Designing a minibinder for an AAA+ ATPase domain-containing protein

The target was an AAA+ ATPase domain-containing protein from Alphaproteobacteria.

Target sequence: MLKVHNLSYQIKGKPLLTTLTATSKPGSFIGLIGENGAGKTTLLRALSGLLMPSQGRTTLNDTCLQTLSAPQRPSMLSYFSMEDVDIWQLHVQEILSLFAPNPSSRLYQELDIEKIKNHPFHTLSSGQKQRVVLALCLSPSVPLYLLDEPLNSLDHRHQHQVMRLLKKMSDQGRIVIASCHQLDLVKQYCTDIWLLQDGRLAQSGPTETALTSDTLETFFGISKDV

Starting binder: MEAKKVVFELFKTKSKVLNTKIAKEFASRYGDTGEAILAVLLAEDSEDIEEALKRLIESLKEQGEDKEQIRNYLRWLFLDFLQFLKEEEEEK

The two are predicted to dock like this:
């Protein structure tokens, strides 16, 4: 059980997150949605421990994430982000051997990275790089996975493959929170949504009840039914 | 060896804001392992980083971390360092 209570974050007095309160049970796949600048990346970094919140707390199974020691944090959660990785001059296989705690040929097949293991990382396409970094993030066995835009740079086929993989992980009892611009994929795969607007949680709940035609029109200006 | 080359390349990321004061500030966030981390951040060549990395790994082993946990720790340390540098640049 993940519990976020009155989580706030500000830089130089500018609020980026304001009193977020939300819960998630094991087995949830949460689509974190909202416009750019709504606070999605800030929230994911605060939950991961890369940013210390200004106020509030987060607990995972009654353990406060803000008080975890550096060694304890990697056993509780994993975080995906495409940071500056252009400095990685090693072959993909070397990176996976060093940083992937539980290397799995099945995970590498599902992410379609087996054929590129002998390539230097910096020569890969953006989509290939993203799939390699996803392999690093998804290889540890942890109760919480936090992913910042895991579908960027991926084509439509790979977007579905990644979403299916994330759904399988949540079906196995993990909590998965992924920011995503592709609302059709959120509707198809996510069990729940957290909708951010101006650093606040504007709406949350099961995808079917929280991501409706009215929600799409109100918050994204998207017309209409199918 | 391959691992030391990777760590050297990852932590030799240069930023306009990185200096001894800022490296000490980052390392102080890590308690007992902070001195080993500081040595990694300030290493000037591959021999220095190899020695600092050995001390960091030994410190983690003394805390009970196995090989898998150490790999996760190094990955997290790298992510945290990049985030810290971004925040230092933004404050300037």
């Amino acid at each position: 059980m993940l519990k976020v209570h009155n989580l706030s974050y500000q830089i130089k007095g500018k609020p980026l997150l304001t009193t977020l309160t939300a819960t998630s049970k094991p087995g949830s796949f949460i689509g974190l949605i909202g416009e750019n600048g709504a606070g999605k990346t800030t929230l994911l970094r605060a939950l991961s421990g890369l940013l210390m919140p200004s106020q509030g707390r987060t607990t995972l199974n009654d353990t406060c994430l803000q008080t975890l020691s550096a060694p304890q944090r990697p056993s509780m959660l994993s975080y995906f982000s495409m940071e500056d990785v252009d400095i990685w001059q090693l072959h993909v296989q070397e990176i996976l051997s060093l940083f992937a705690p539980n290397p799995s040929s099945r995970l590498y097949q599902e992410l379609d990275i087996e054929k590129i293991k002998n390539h230097p990382f910096h020569t890969l396409s953006s989509g290939q790089k993203q799939r390699v970094v996803l392999a690093l993030c998804l290889s540890p066995s942890v109760p919480l996975y936090l992913l910042d835009e895991p579908l960027n740079s991926l084509d439509h086929r790979h977007q579905h493959q990644v979403m299916r993989l994330l759904k399988k992980m949540s079906d196995q009892g993990r909590i998965v929170i992924a920011s995503c611009h592709q609302l059709d994929l959120v509707k198809q795969y996510c069990t729940d949504i957290w909708l951010l607007q101006d650093g606040r949680l504007a709406q949350s709940g099961p995808t079917e009840t929280a991501l409706t035609s009215d929600t799409l029109e109100t918050f994204f200006g998207i017309s209409k039914d199918v | 060896m391959e691992a030391k080359k990777v760590v050297f390349e990852l932590f030799k990321t240069k930023s306009k804001v990185l200096n001894t004061k800022i490296a000490k500030e980052f390392a102080s966030r890590y308690g007992d392992t902070g001195e080993a981390i500081l040595a990694v951040l300030l290493a000037e060549d591959s021999e220095d980083i190899e020695e600092a990395l050995k001390r960091l790994i030994e410190s983690l082993k003394e805390q009970g971390e196995d090989k898998e946990q150490i790999r996760n720790y190094l990955r997290w340390l790298f992510l945290d360092f990049l985030q810290f540098l971004k925040e230092e640049e933004e404050e300037k």

Every structure and outcome here was computed, and none has been confirmed by experiment.

E91F, applied to the starting binder, yielded a design predicted to bind about as well. Neither the glutamate nor the phenylalanine, near the end of helix 5, kept steady contact with the target, which probably explains the indifference. Binder Lys14 newly met target Ile87, but the starting design remained the running best.

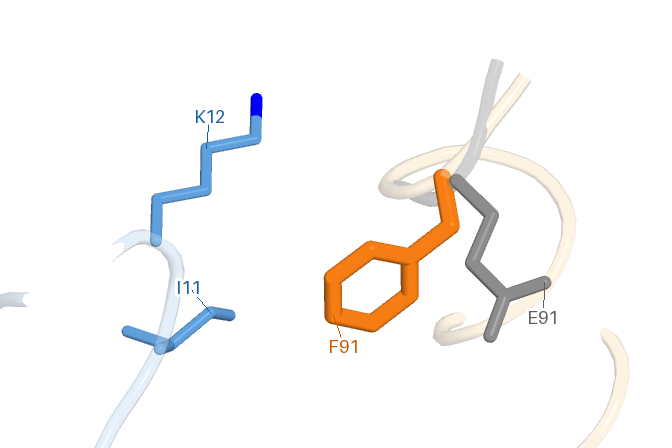
E91F near target Ile11 and Lys12, with the old binder laid onto the new pose, the old side chain gray, the new one orange and target residues blue. The close-ups each come from a single predicted structure, whose polar contacts are dashed; the description keeps to bonds found in a majority of the models.

The E2F variant was compared with the running best, and its predicted binding was judged equivalent. Binder Glu2, in the opening loop, lay against target Glu94, putting two negative charges together. Phenylalanine kept the contact without the charge, but any repulsion had apparently cost little. It was not kept.

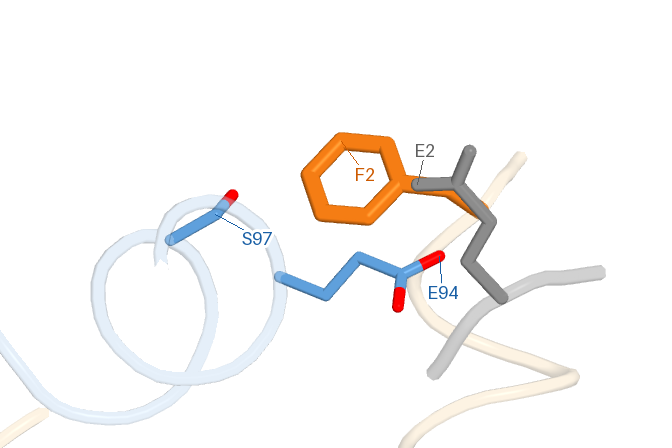
E2F with target Glu94 and Ser97.

The modelled interface for D80N was likely worse than that of the running best. Binder Asp80, on helix 5, had only grazed target Leu50, and the asparagine variant could not be placed reliably on the target. So faint a contact does not explain the loss.

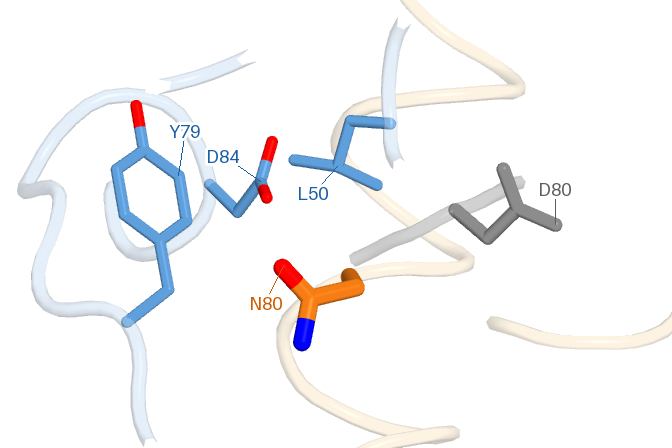
D80N with target Leu50, Tyr79 and Asp84.

With A3G, the target was expected to be held more weakly. Binder Ala3 just brushed target Leu98, and the variant's position on the target became uncertain. Glycine makes a backbone more flexible and may have loosened the start of helix 1. Alanine stayed.

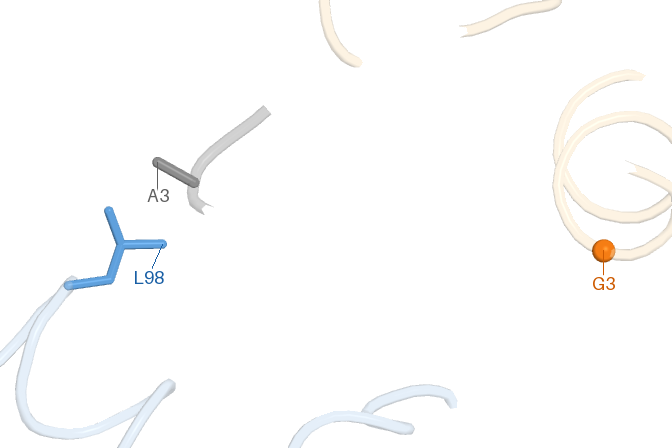
A3G beside target Leu98, with the variant laid onto the earlier design's pose.

All told, the R75Y/F78Y/L82V variant was predicted to bind more strongly, and it became the running best. All three substitutions sat on helix 5. Binder Arg75 had hydrogen-bonded to the backbone of target Tyr79 and leaned on Phe99. Tyrosine gave up that bond and nestled among target Trp88, Phe99, Leu136 and Cys137, a hydrophobic patch that plausibly suits a ring better than a charge.

Binder Phe78 had rested on target Ile87 and Trp88. Tyrosine stayed against Trp88 and, with its added hydroxyl, formed hydrogen bonds to that residue and the Asp84 backbone. Val82 settled against target Asp84, which leucine had hardly reached, and binder Asp80 gained a salt bridge to target Arg73. No single substitution can be credited.

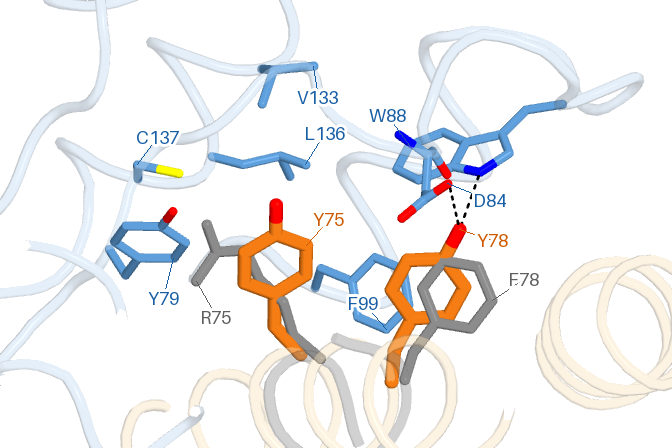
R75Y and F78Y among target Tyr79, Asp84, Trp88, Phe99, Leu136 and Cys137.

L10N yielded a looser predicted binder and was dropped. Leu10, on helix 1, had fitted against target Trp88, Leu90 and Phe99, whereas asparagine found no lasting partner. The binder shifted, its Val6 leaving target Leu90 and Leu98 and its Tyr30 leaving target Ala70. A polar amide probably could not replace leucine on this greasy surface.

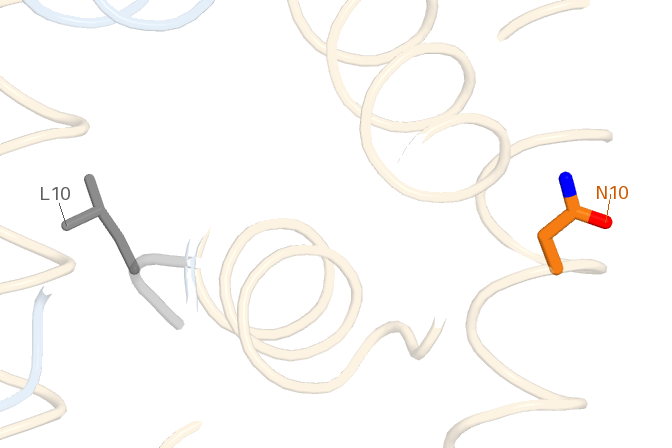
L10N, with the old binder laid onto the new pose and no target residue close enough to draw.

Y73I was judged equivalent to the running best in predicted binding. Binder Tyr73, on helix 5, covered target Ala70, Pro71 and Pro74. Isoleucine kept both prolines, suggesting that a nonpolar side chain sufficed there. Binder Lys14 also gained a salt bridge to target Asp86, but the design was not carried forward.

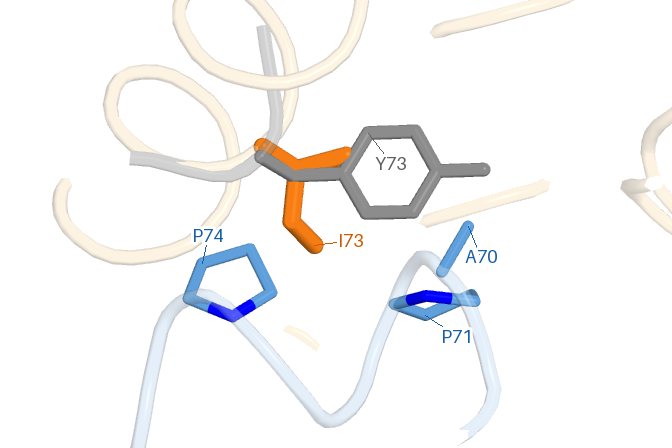
Y73I with target Ala70, Pro71 and Pro74.

The computed interface for R71K was likely better, making this the new running best. Binder Arg71, on helix 5, had hydrogen-bonded to the backbones of target Ser97 and Ala100. Lysine lost those bonds but lay along the whole stretch from Ser97 to Pro101. Nearby, binder Glu68 gained a hydrogen bond to the backbone of target Asn102, so the slimmer side chain may have allowed a closer fit. Farther away, binder Lys14 paired with target Asp86, while binder Lys86 lost its salt bridge to target Glu83.

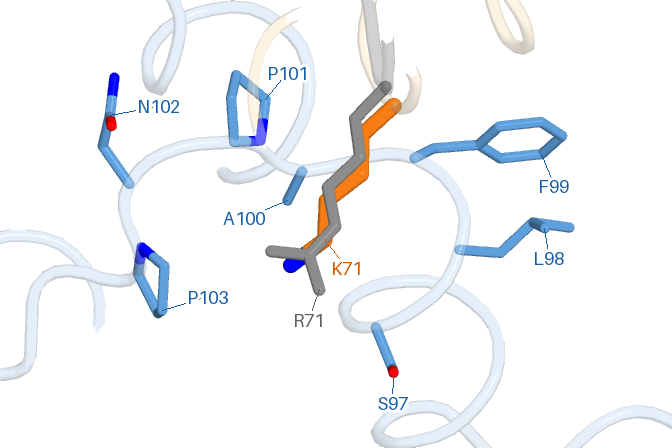
R71K beside the target stretch from Ser97 to Pro103.

Under E65F/W76Y/L79Q, the target was expected to be held about equally tightly, so the running best stood. Binder position 65, in a loop, only skimmed target Pro71 either way. On helix 5, Trp76 had spread over target Ser48, Leu50, Arg73, Pro74 and the strand from Leu77 to Tyr79. The smaller tyrosine let go of the strand but hydrogen-bonded to the Ser48 backbone. Gln79 replaced leucine's contact with target Asp84 by hydrogen bonds to Asp84 and the Tyr79 backbone. New polar bonds may have offset the lost packing.

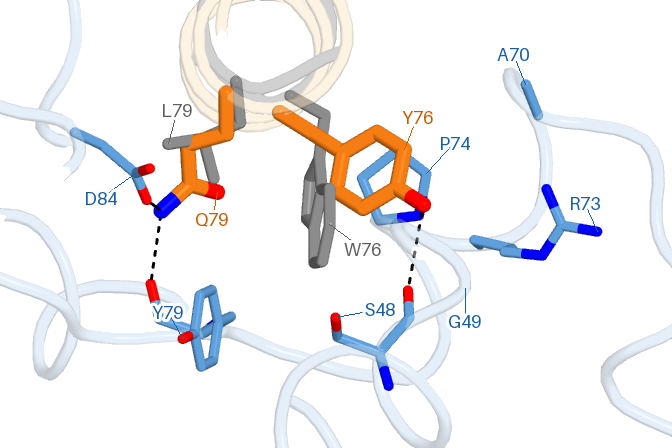
W76Y and L79Q with target Ser48, Arg73, Pro74, Tyr79 and Asp84.

Overall, the L53F variant was predicted to bind more strongly and took over as the running best. Leu53, on binder helix 4, had no stable contact with the target, and phenylalanine only just reached target Leu98. Binder Lys5 also gained a salt bridge to target Glu94. The larger ring may have adjusted how the binder's helices sat together, since its own contact seems too light to explain the gain.

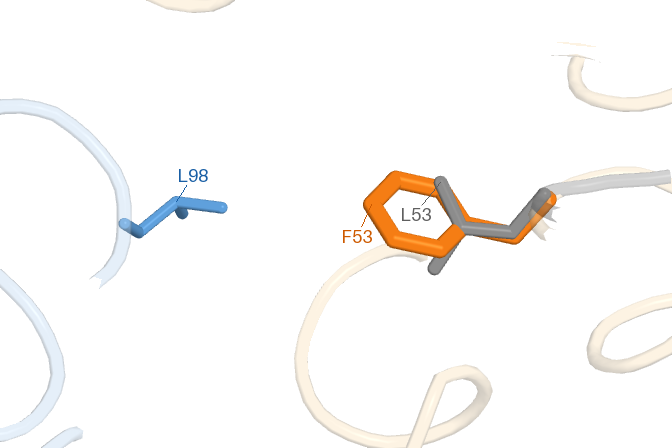
L53F with target Leu98.

E65F alone yielded a binder predicted to match the running best. Phenylalanine rested on target Pro71 more fully than glutamate had. Aromatic rings often sit well on proline, but this loop contact brought no evident benefit and was not kept.

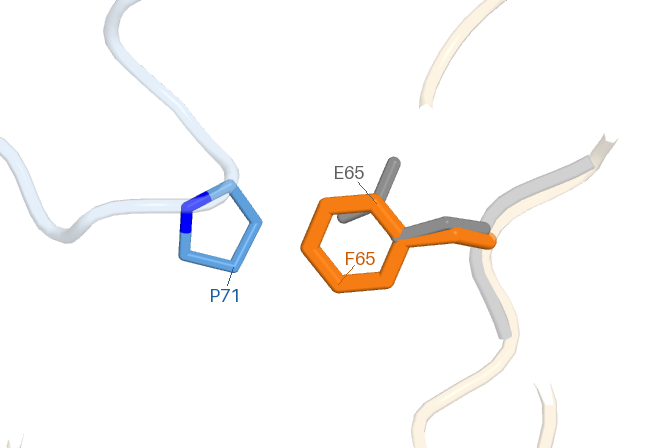
E65F with target Pro71.

The A3L/E65F/D80A variant's predicted binding was judged far worse, and it was discarded. Binder Leu3 grazed target Leu98 and Phe65 met target Pro71 and Pro74, while Ala80 gave up the salt bridge to target Arg73. Helix 1 also lost contacts with target Glu94, Gln89 and Asp86. E65F had been harmless alone, which pointed to the other substitutions or to the combination.

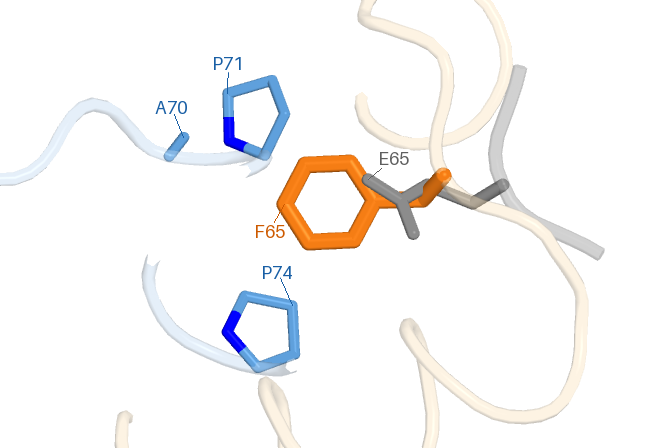
E65F, from the triple substitution, with target Ala70, Pro71 and Pro74.

The modelled interface for A3L alone was likely equal to that of the running best, which stayed in place. Neither alanine nor leucine engaged the target steadily. This left D80A, or an interplay among the substitutions, as the likelier cause of the preceding loss.

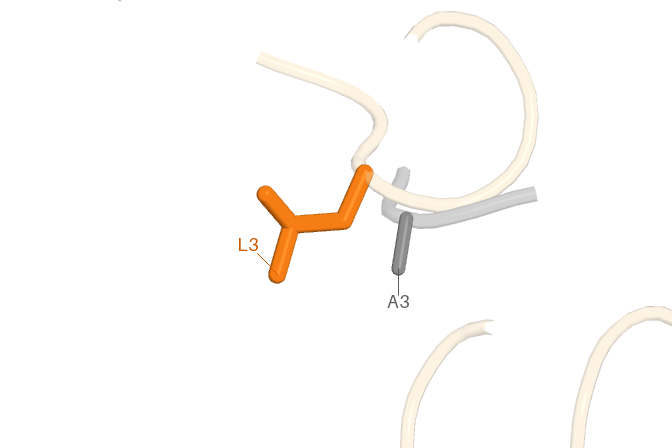
A3L, with no target residue close enough to draw.

With K86R, the target was expected to be held about as tightly, and lysine was retained. Both side chains, on binder helix 5, formed a salt bridge with target Asp84 while sitting near the like charge of target Arg45. Arginine added a hydrogen bond to the target's Glu83 backbone, but the unchanged balance of charges seemed to matter more.

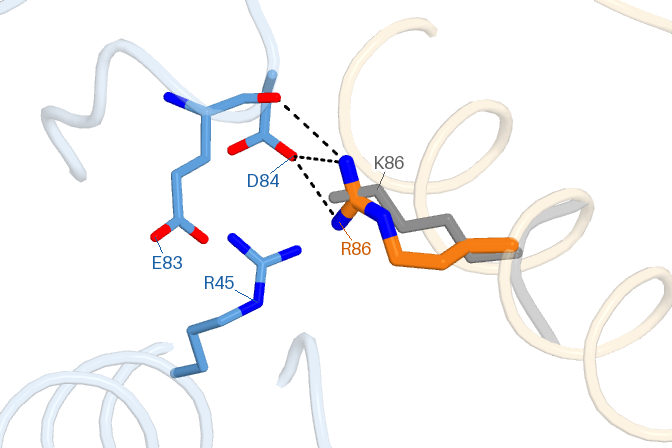
K86R with target Arg45, Glu83 and Asp84.

Taken as a whole, the V6M variant was predicted to bind no differently and was not adopted. Valine and methionine both leaned from helix 1 onto target Leu98, so the longer hydrophobic chain apparently added nothing.

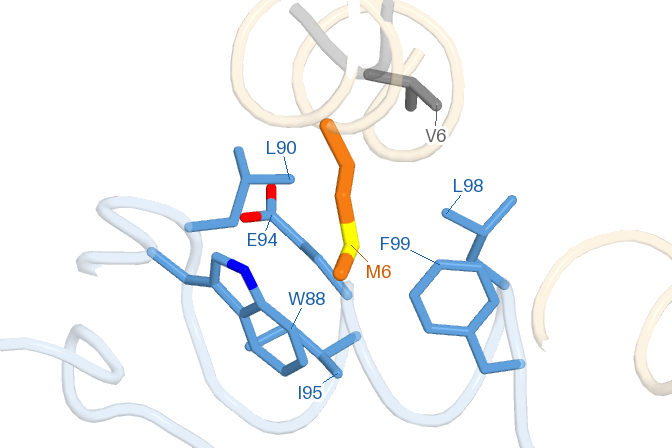
V6M with target Trp88, Leu90, Glu94, Leu98 and Phe99.

D80N, now applied to the running best, yielded a binder predicted to be equivalent, and aspartate stayed. Asparagine lost the salt bridge to target Arg73 and only brushed target Leu50. That bridge therefore looked dispensable, and its loss alone is a poor explanation for the result with A3L/E65F/D80A. The same substitution had hurt the starting design, perhaps because that interface had less support elsewhere.

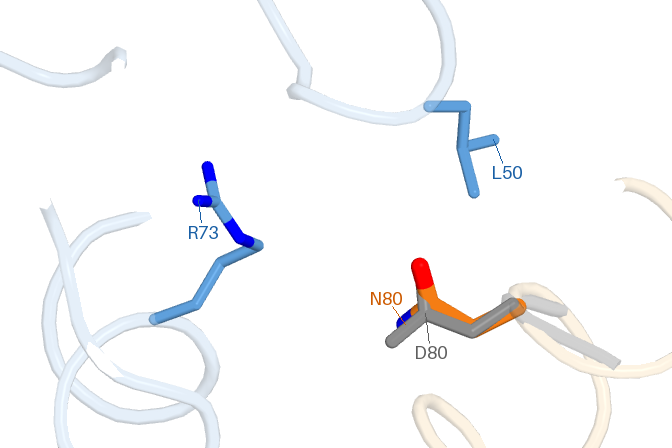
D80N with target Leu50 and Arg73.

Y78P was judged far worse than the running best in predicted binding, and it was rejected. Binder Tyr78 had lain against target Trp88, with hydrogen bonds to it and to the Asp84 backbone. The proline variant had no dependable placement on the target. Proline removes both ring and hydroxyl, and it probably also disrupted helix 5, which supplied much of the interface.

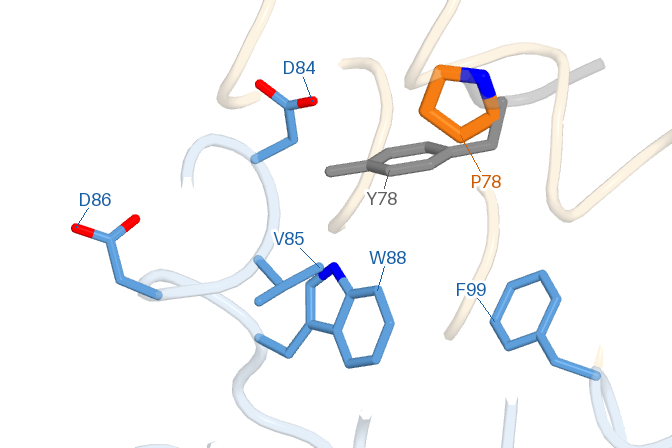
Y78P with target Asp84, Val85, Asp86, Trp88 and Phe99.

The best design overall carried L53F/R71K/R75Y/F78Y/L82V. It had a confidently modelled interface and was predicted to bind far better than the starting binder.

Final binder: MEAKKVVFELFKTKSKVLNTKIAKEFASRYGDTGEAILAVLLAEDSEDIEEAFKRLIESLKEQGEDKEQIKNYLYWLYLDFVQFLKEEEEEK

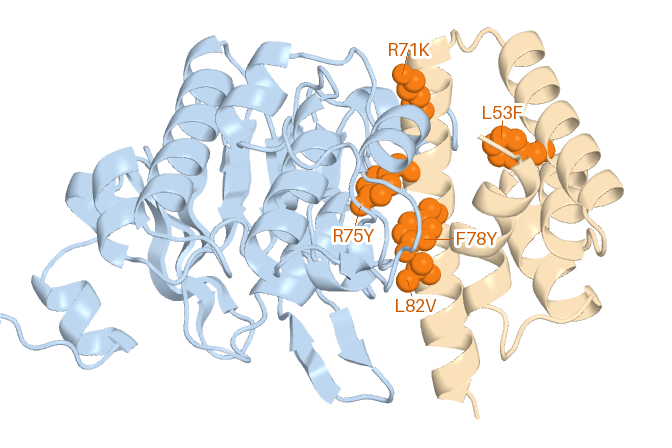
The final complex, with the target pale blue, the binder pale orange and the side chains that differ from the start as orange spheres.

The predictions favor a binder that covers the target's hydrophobic surface around Trp88, Leu98, Phe99 and Leu136 with helices 1 and 5. On the binder, that means nonpolar side chains at 6 and 10, and tyrosines at 75 and 78, which were favored as a set with Val82. Lysine suits 71, along target Ser97 to Pro101, and phenylalanine suits 53, behind the interface. Trp76 anchors a second patch around target Leu50 and Pro74, though tyrosine was tolerated alongside Gln79 and Phe65.

The predictions argue against a polar residue at binder position 10, proline at 78, glycine at 3 and the A3L/E65F/D80A combination. Asp80 is safest left alone, since the effect of replacing it depended on the rest of the design. Extra bulk at positions 2, 3, 6, 65 and 91 offered no predicted gain.